# Fitting a minibinder to an ArsR-type helical surface

How does a small protein cover a greasy patch surrounded by charges? That is the problem posed by this site on an HTH arsR-type domain-containing protein from unclassified Halobacteriales. Leucines, an isoleucine and a tryptophan lie among arginines and acidic residues, so groups that shed water readily sit beside groups that are costly to bury.

The target sequence: MDDHMNEEGGNGREPSSTGSSQPSGPDSTLSLDETLELLADRERRAILRHLTACSDDVTTCDDLADQLHAERARREESNPDEAAVESRLHHVHLPKLREAGLLEYDRRNKHVRYWGDSRVEDWLGEIMRREGSA

The starting minibinder, 71 residues long: NSLSKAKKSSESRRKEYYLLQKEFMEMAKADIEKEIKNIGDPEARAKLIKKMLKAFAKPLDKLVKSIVEDD

A model of the two together, with the target as the first chain:
């Protein structure tokens, strides 16, 4: 597989070097309202929780789908709709996270590279503490 | 298994909503203050903070509901 997205080839150029970040704050390219919107979805929080817990910055869409299926099973869905979960992952969640600059995703090899964002991760930590995620 | 489905009362959910909303509003204020700390006039900063918090009210409400209502 190669270069799924100009890995080192992007010659290290950051996708968004200045975004709408405010001066003098931490280096975050997301505004507060963008951060809150990303986190106002239980499935996206599950995805981000997994990504932040991985020791490697790279994972696969199959791993992310597994996390969403597990989250859905905890809600006692009597008839799991795997296709709906997969559809939201590929058509809603990954595009939103990529557009926000938190990850890159190569549909051909299904690899996801997580870049992160300090504001998102600070808020996610507080949210997870209050959700009591087991 | 739905045995833990003993429904939380709607009053218990309201209490949880208010607790989280209050805590997250304070966190939002602190986050905004980091962004605007280079504005020296305290009255101008307070005015901007109020404006920004008003703009975040809907996203914040949506976030808290997504936690409390266990969507």

The binder meets the site with two helices. All structures and outcomes here come from computation, and none has been measured. Each design applies its swaps to the current lead, initially the starting sequence, and is compared with that lead.

## The first helix and the tryptophan patch

Q: What happens with F24H/E35V?

A: Predicted affinity is far lower. In the lead, binder Phe24 rests against target Trp123 and Ile127, while binder Glu35 pairs with target Arg119. Histidine is more polar than phenylalanine, and valine cannot form a salt bridge. Either could hurt, but no reliable complex emerges to inspect.

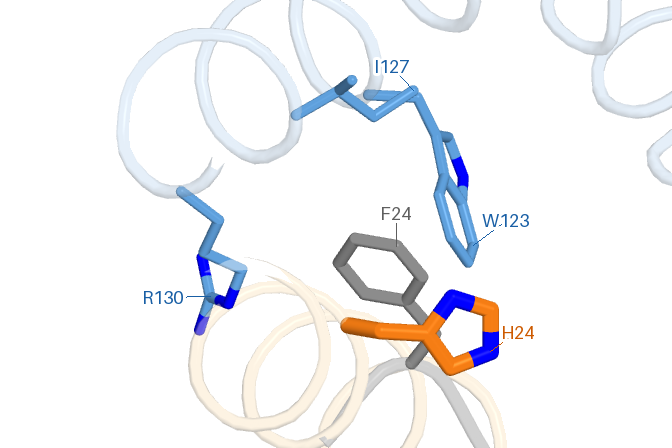
F24H laid onto the earlier pose, with the old side chain gray, the new one orange, and target Trp123, Ile127 and Arg130 blue. The close-ups each come from a single predicted structure, whose polar contacts are dashed; some don't hold up in repeat predictions, and the text doesn't count them.

Q: What about reversing two charges with E23R/D71R?

A: Predicted affinity is essentially unchanged, and the lead stays. Binder position 23 trades its salt bridge to target Arg130 for one to target Glu126, which may offset having two arginines close together. The binder's terminal residue only grazes the target in either form.

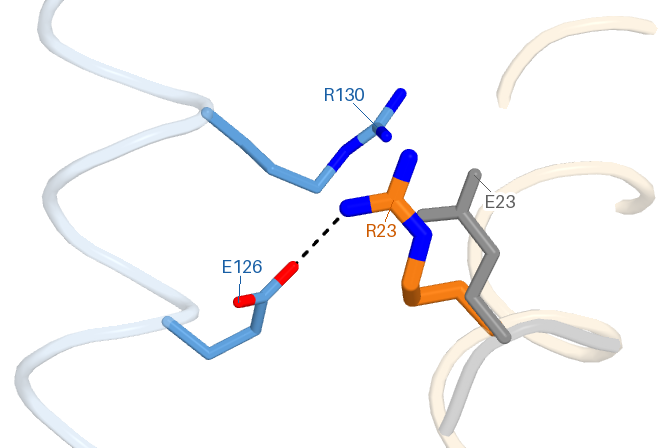
E23R beside target Glu126 and Arg130.

Q: How does F24W/F56R fare?

A: It is predicted to bind far worse. Binder Trp24 keeps contact with target Ile127 but loses Trp123. On the second helix, Arg56 retains phenylalanine's contacts with target Leu32 and Asp33, reaches Leu36 and forms a salt bridge with Asp33. The new ion pair apparently cannot compensate for replacing both phenylalanines.

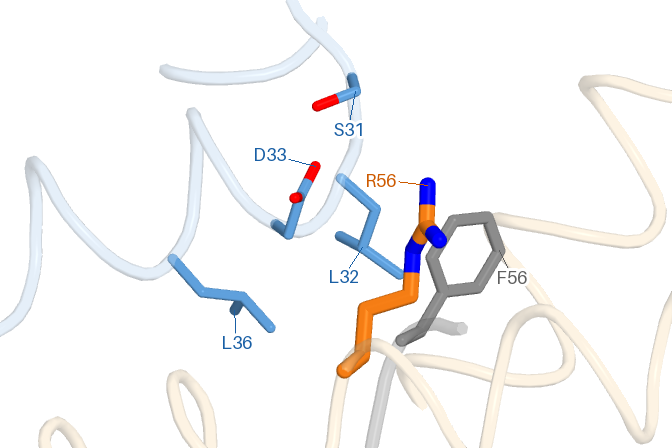
F56R with target Ser31, Leu32, Asp33 and Leu36.

Q: And F24M/E35P?

A: These swaps are expected to reduce affinity. Binder Met24 touches target Trp123 but no longer Ile127, and binder Pro35 gives up the bridge to target Arg119. Proline may also distort the first helix.

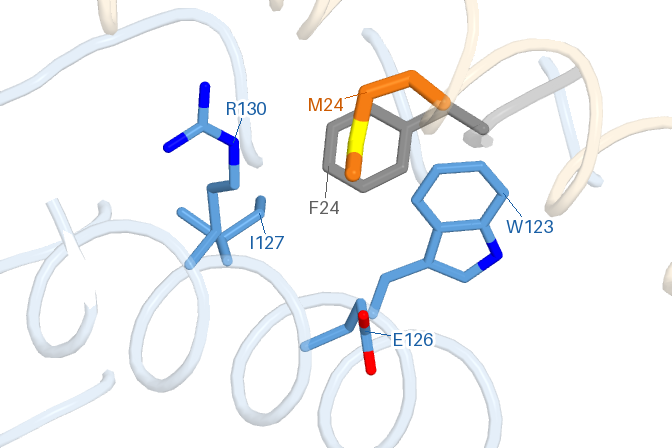
F24M among target Trp123, Glu126, Ile127 and Arg130.

## The second helix and its neighbours

Q: What follows from A28F/I67N?

A: Predicted affinity drops sharply, and the binder has no dependable placement. In the lead, its Ala28 sits against target Trp123, and its Ile67, on the second helix, against target Ile127. Phenylalanine may crowd the first contact, while asparagine brings a polar amide to the second.

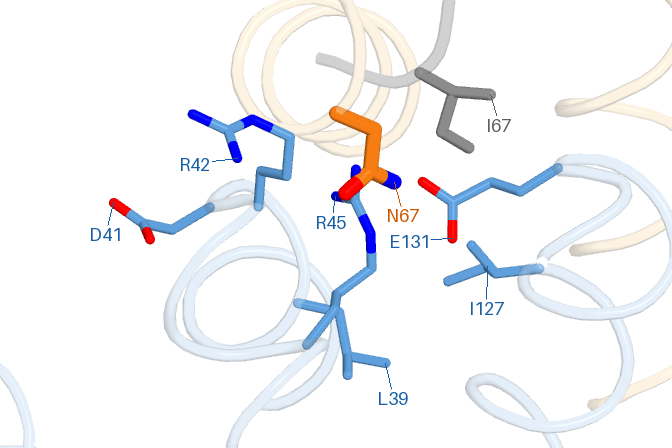
I67N laid onto the earlier pose, near target Leu39, Arg42, Arg45, Ile127 and Glu131.

Q: Where does D31S/P59L take us?

A: To much lower predicted affinity, with no trustworthy pose. Binder Asp31 normally bridges to target Arg119 and hydrogen-bonds to target Trp123, a double role that short, neutral serine is unlikely to fill. Binder Pro59 lies against target Leu36. This design alone cannot separate the swaps.

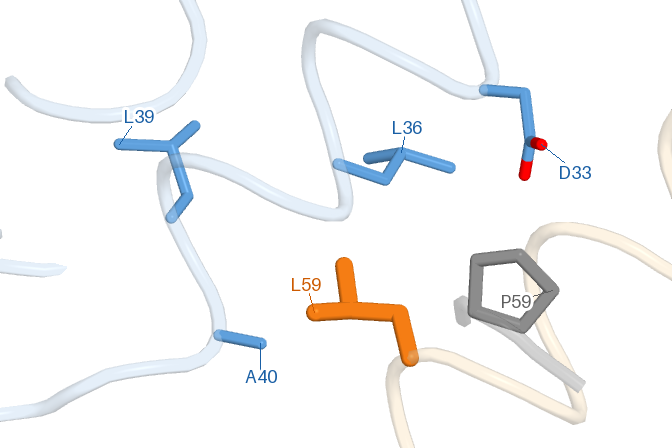
P59L with target Asp33, Leu36, Leu39 and Ala40.

Q: How does K34S/S66E compare?

A: It is predicted to bind worse. Binder position 34 has no lasting target contact either way. Binder Ser66 touches target Ala40 and hydrogen-bonds to Arg45, whereas glutamate forms a salt bridge with that arginine and lies against target Asp41, another acid. Binder Phe56 gains target Leu36, but binder Leu63 loses target Trp123, suggesting that nearby packing is disturbed.

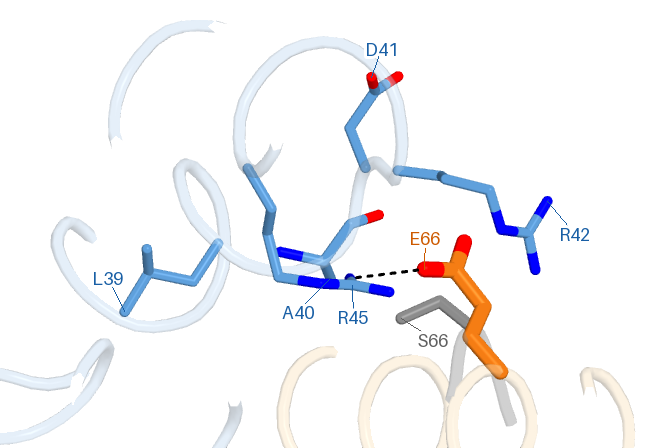
S66E near target Ala40, Asp41 and Arg45.

Q: What does K62E/D70E do?

A: The pair is expected to reduce affinity. Binder Lys62 pairs with target Glu37 and leans on Ala40; glutamate loses the bridge and only skims the alanine. Binder position 70 loses its faint contacts with target Arg42 and Arg75. The broken ion pair seems the likelier cost.

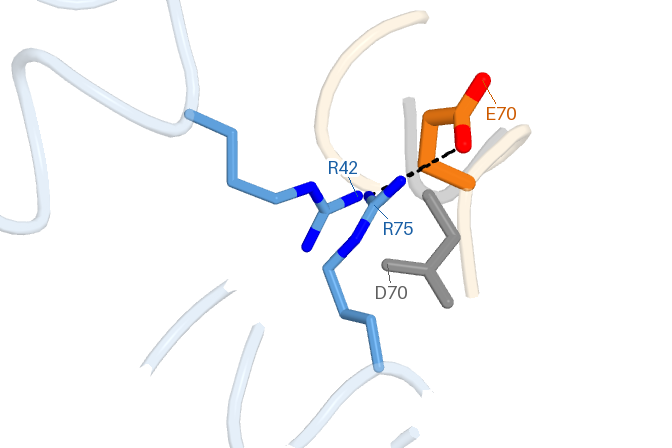
D70E with target Arg42 and Arg75.

Q: Suppose we introduce two rings, with E35F/L63Y?

A: Predicted affinity is far lower, and the binding geometry is uncertain. The lead's Leu63 nestles among target Leu39, Ala40, Trp123 and Ile127, where tyrosine's bulk and hydroxyl may fit poorly. Binder Phe35 also lacks the charge to pair with target Arg119.

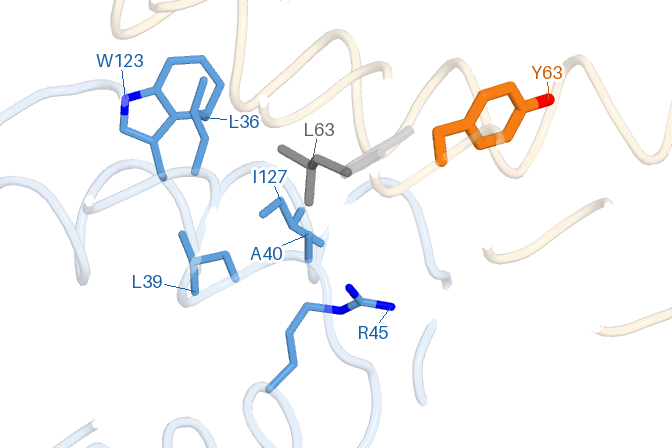
L63Y laid onto the earlier pose, among target Leu39, Ala40, Trp123 and Ile127.

## The first helix and the flanking arginines

Q: What comes of shortening two side chains, with E23D/F24G?

A: The design is predicted to bind much worse, and yields no convincing complex. Glycine removes the binder ring that covers target Trp123 and Ile127, and tends to loosen helices. Binder Asp23 keeps its charge but has less reach toward target Arg130.

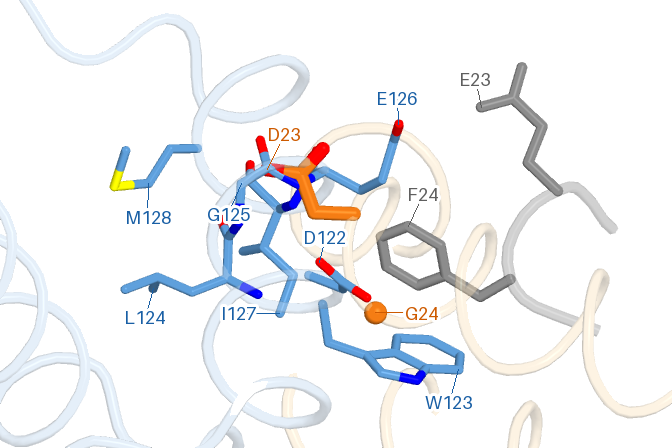
E23D/F24G laid onto the earlier pose, opposite target Trp123, Glu126 and Ile127.

Q: And enlarging two, with A28L/E35Y?

A: Predicted affinity is lower. Binder Leu28 keeps target Trp123 and adds Leu32, while binder Tyr35 replaces the salt bridge to target Arg119 with packing and a hydrogen bond. The added contacts may not repay the lost charge, or leucine may be too bulky here.

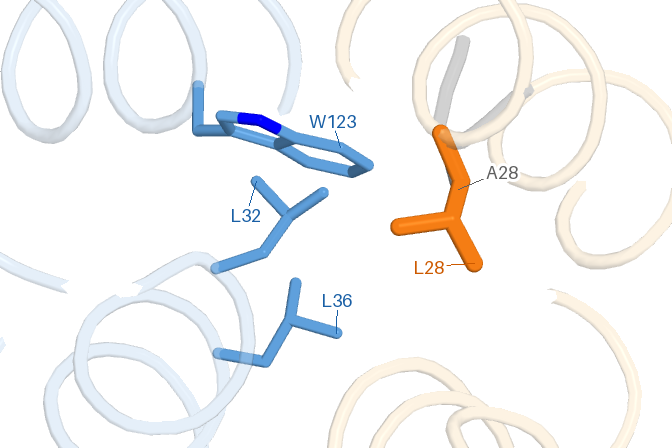
A28L beside target Leu32, Leu36 and Trp123.

Q: What is the effect of E35R/K62M?

A: It is expected to reduce affinity. Binder Arg35 now places a positive charge near target Arg119. Binder Met62 cannot pair with target Glu37 and scarcely reaches Ala40. Two salt bridges disappear together, so their separate costs are unknown.

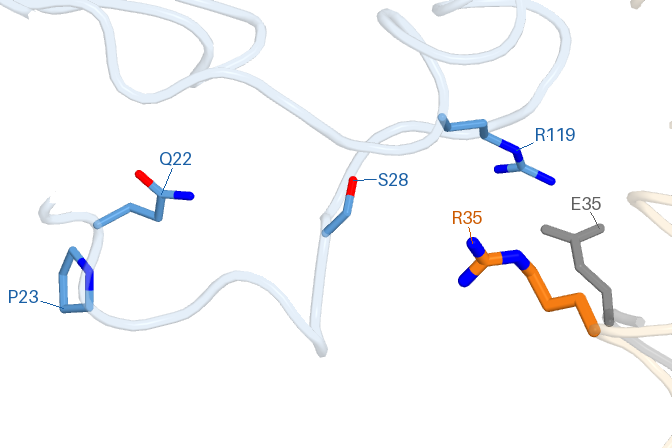
E35R with target Gln22, Pro23, Ser28 and Arg119.

## The binder's tail and the central groove

Q: How about K37A/D71Q?

A: Predicted affinity is higher, and this becomes the current lead, carrying both swaps forward. Binder position 37 has no persistent target contact before or after. Binder residue 71 goes from brushing target Arg42 and Arg75 to brushing Ala134. Elsewhere, binder Ala55 gains target Asp33 and binder Phe56 gains target Leu36, while binder Ser66 leaves target Ala40. The swapped residues' own contacts do not explain the gain.

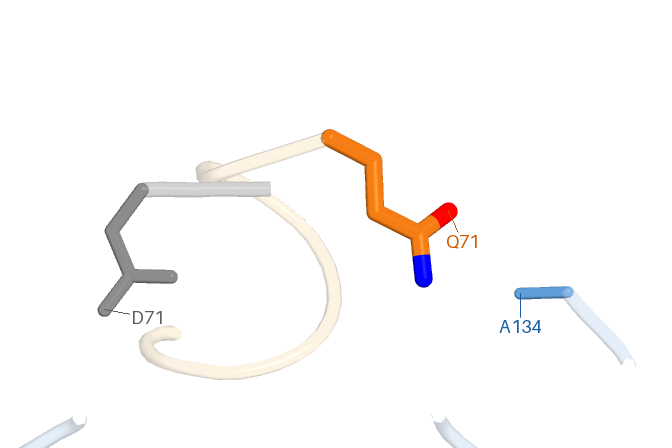
D71Q near target Ala134, with the two binders superimposed.

Q: What do two lysines do, in E23K/L63K?

A: They are expected to reduce affinity greatly. Binder Lys23 loses the bridge to target Arg130 and lies against Glu126. Binder Lys63 abandons target Leu39 and Ile127, keeps Ala40, touches Leu36 and pairs with Glu37. The binder shifts, and its Asp31 loses the hydrogen bond to target Trp123. Since the earlier design with binder Arg23 tolerates a positive charge there, the charge at nonpolar position 63 is the stronger suspect.

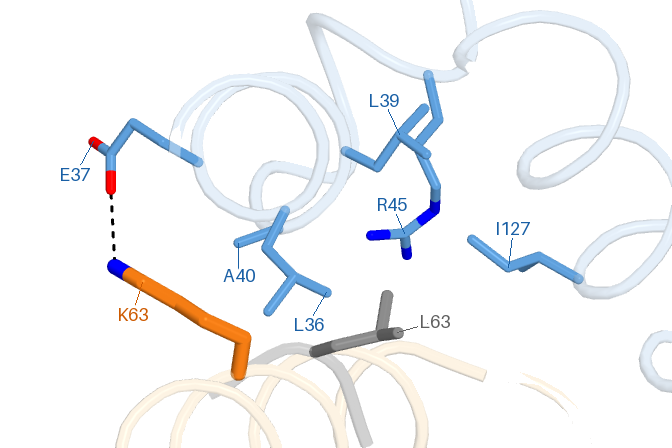
L63K among target Leu36, Glu37, Leu39, Ala40 and Ile127.

Q: Where does F24H/F56M land?

A: It is predicted to bind far worse, with no credible docking arrangement. In the current lead, Phe24 covers target Trp123, Ile127 and Arg130, and binder Phe56 covers target Leu32, Asp33 and Leu36. Both designs containing binder His24 fare badly, hinting that polarity is unwelcome there, though neither isolates it.

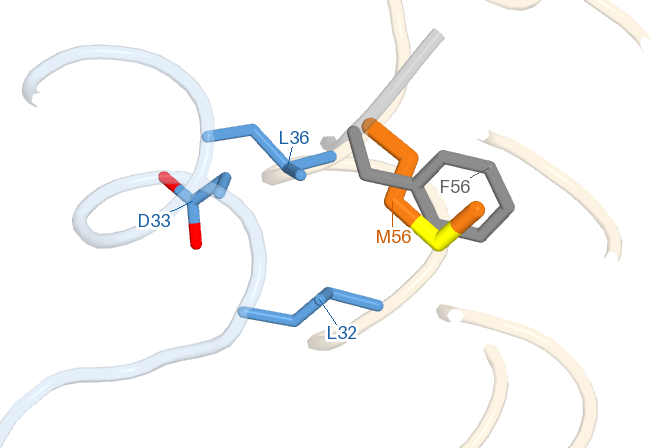
F56M laid onto the earlier pose, beside target Leu32, Asp33 and Leu36.

Q: What should we expect from P59L/D70N?

A: The pair is expected to enhance affinity, and both swaps join the current lead. Where binder Pro59 touches target Asp33, Leu36 and Glu37, leucine reaches target Leu36, Leu39, Ala40, Trp123 and Ile127, a nonpolar cluster suited to its branched chain. Binder position 70 exchanges a salt bridge with target Arg42 for a hydrogen bond to Arg75. The binder repositions, so that its Glu16 pairs with target Arg130 and its Phe56 leaves target Leu32 and Asp33.

Better burial plausibly explains the gain, although the swaps are not separated. The contrast with D31S/P59L suggests that losing binder Asp31 is that design's problem, but the parent sequences differ too.

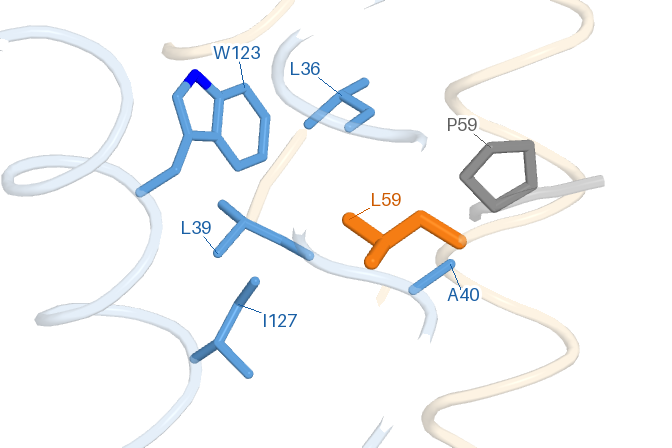
P59L among target Leu36, Leu39, Ala40, Trp123 and Ile127, with the two binders superimposed.

## The connecting loop and the interface edges

Q: What happens with D41S/A44L?

A: Predicted affinity is lower. Neither binder position, 41 in the loop or 44 on the second helix, holds a target contact before or after. Yet the binder moves: its Glu16 loses target Arg130, and its Phe56 returns to target Leu32 and Asp33. Direct contacts offer no reason for this.

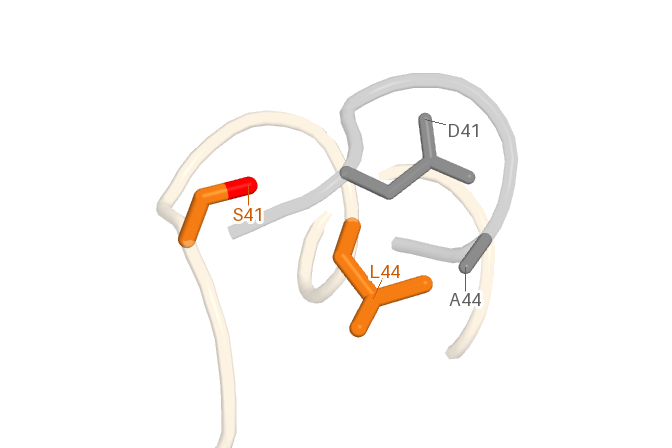
D41S/A44L with the two binders superimposed and no target residue near enough to draw.

Q: And with M27I/K51A?

A: The design is predicted to bind worse. Binder Ile27 keeps methionine's contacts with target Trp123 and Glu126 but misses Asp122, and binder Ala51 loses lysine's salt bridge to target Asp33. The pose also changes, separating binder Glu16 from target Arg130. Shorter reach, lost charge or both could be responsible.

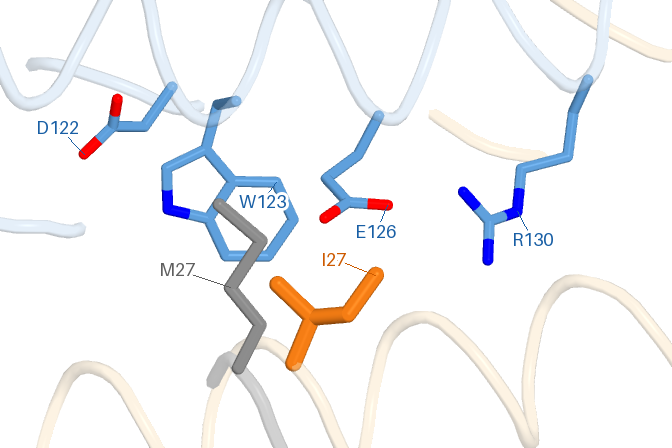
M27I with target Asp122, Trp123, Glu126 and Arg130.

## The whole interface

The best design overall carries K37A/P59L/D70N/D71Q. Its predicted affinity is higher than that of the start, and its interface is modelled with confidence.

Its sequence: NSLSKAKKSSESRRKEYYLLQKEFMEMAKADIEKEIANIGDPEARAKLIKKMLKAFAKLLDKLVKSIVENQ

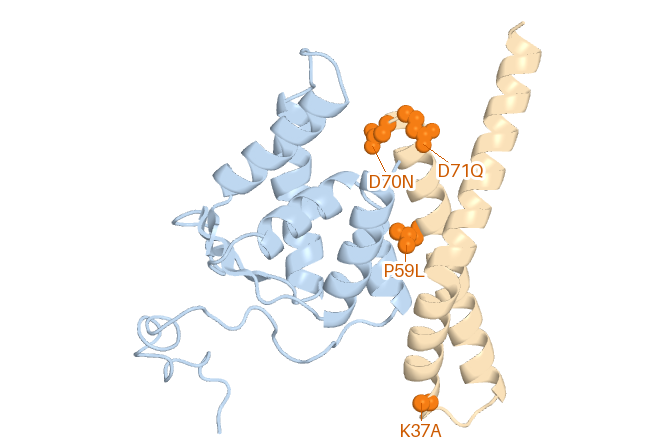
The whole final complex, with the target pale blue, the binder pale orange and side chains that differ from the start as orange spheres.

The predictions favor a nonpolar centre covering target Leu36, Leu39, Ala40, Trp123 and Ile127. The binder supplies it with phenylalanines at 24 and 56 and leucines at 59 and 63, supported by a flexible methionine at 27, a small alanine at 28 and an isoleucine at 67.

Around that centre they favor complementary charges. Binder Asp31 and Glu35 face target Arg119, with the aspartate also hydrogen-bonding to target Trp123. Binder Lys51 faces target Asp33, and binder Glu16 and Glu23 face target Arg130, although position 23 appears adaptable.

Because every design changes two residues, these individual preferences remain inferences. On the binder, the predictions argue against replacing Phe24, enlarging Ala28, putting a charge or a large ring at 63, removing the acids at 31 and 35, or giving up Lys62. They also warn against buying a new salt bridge at the expense of the central packing.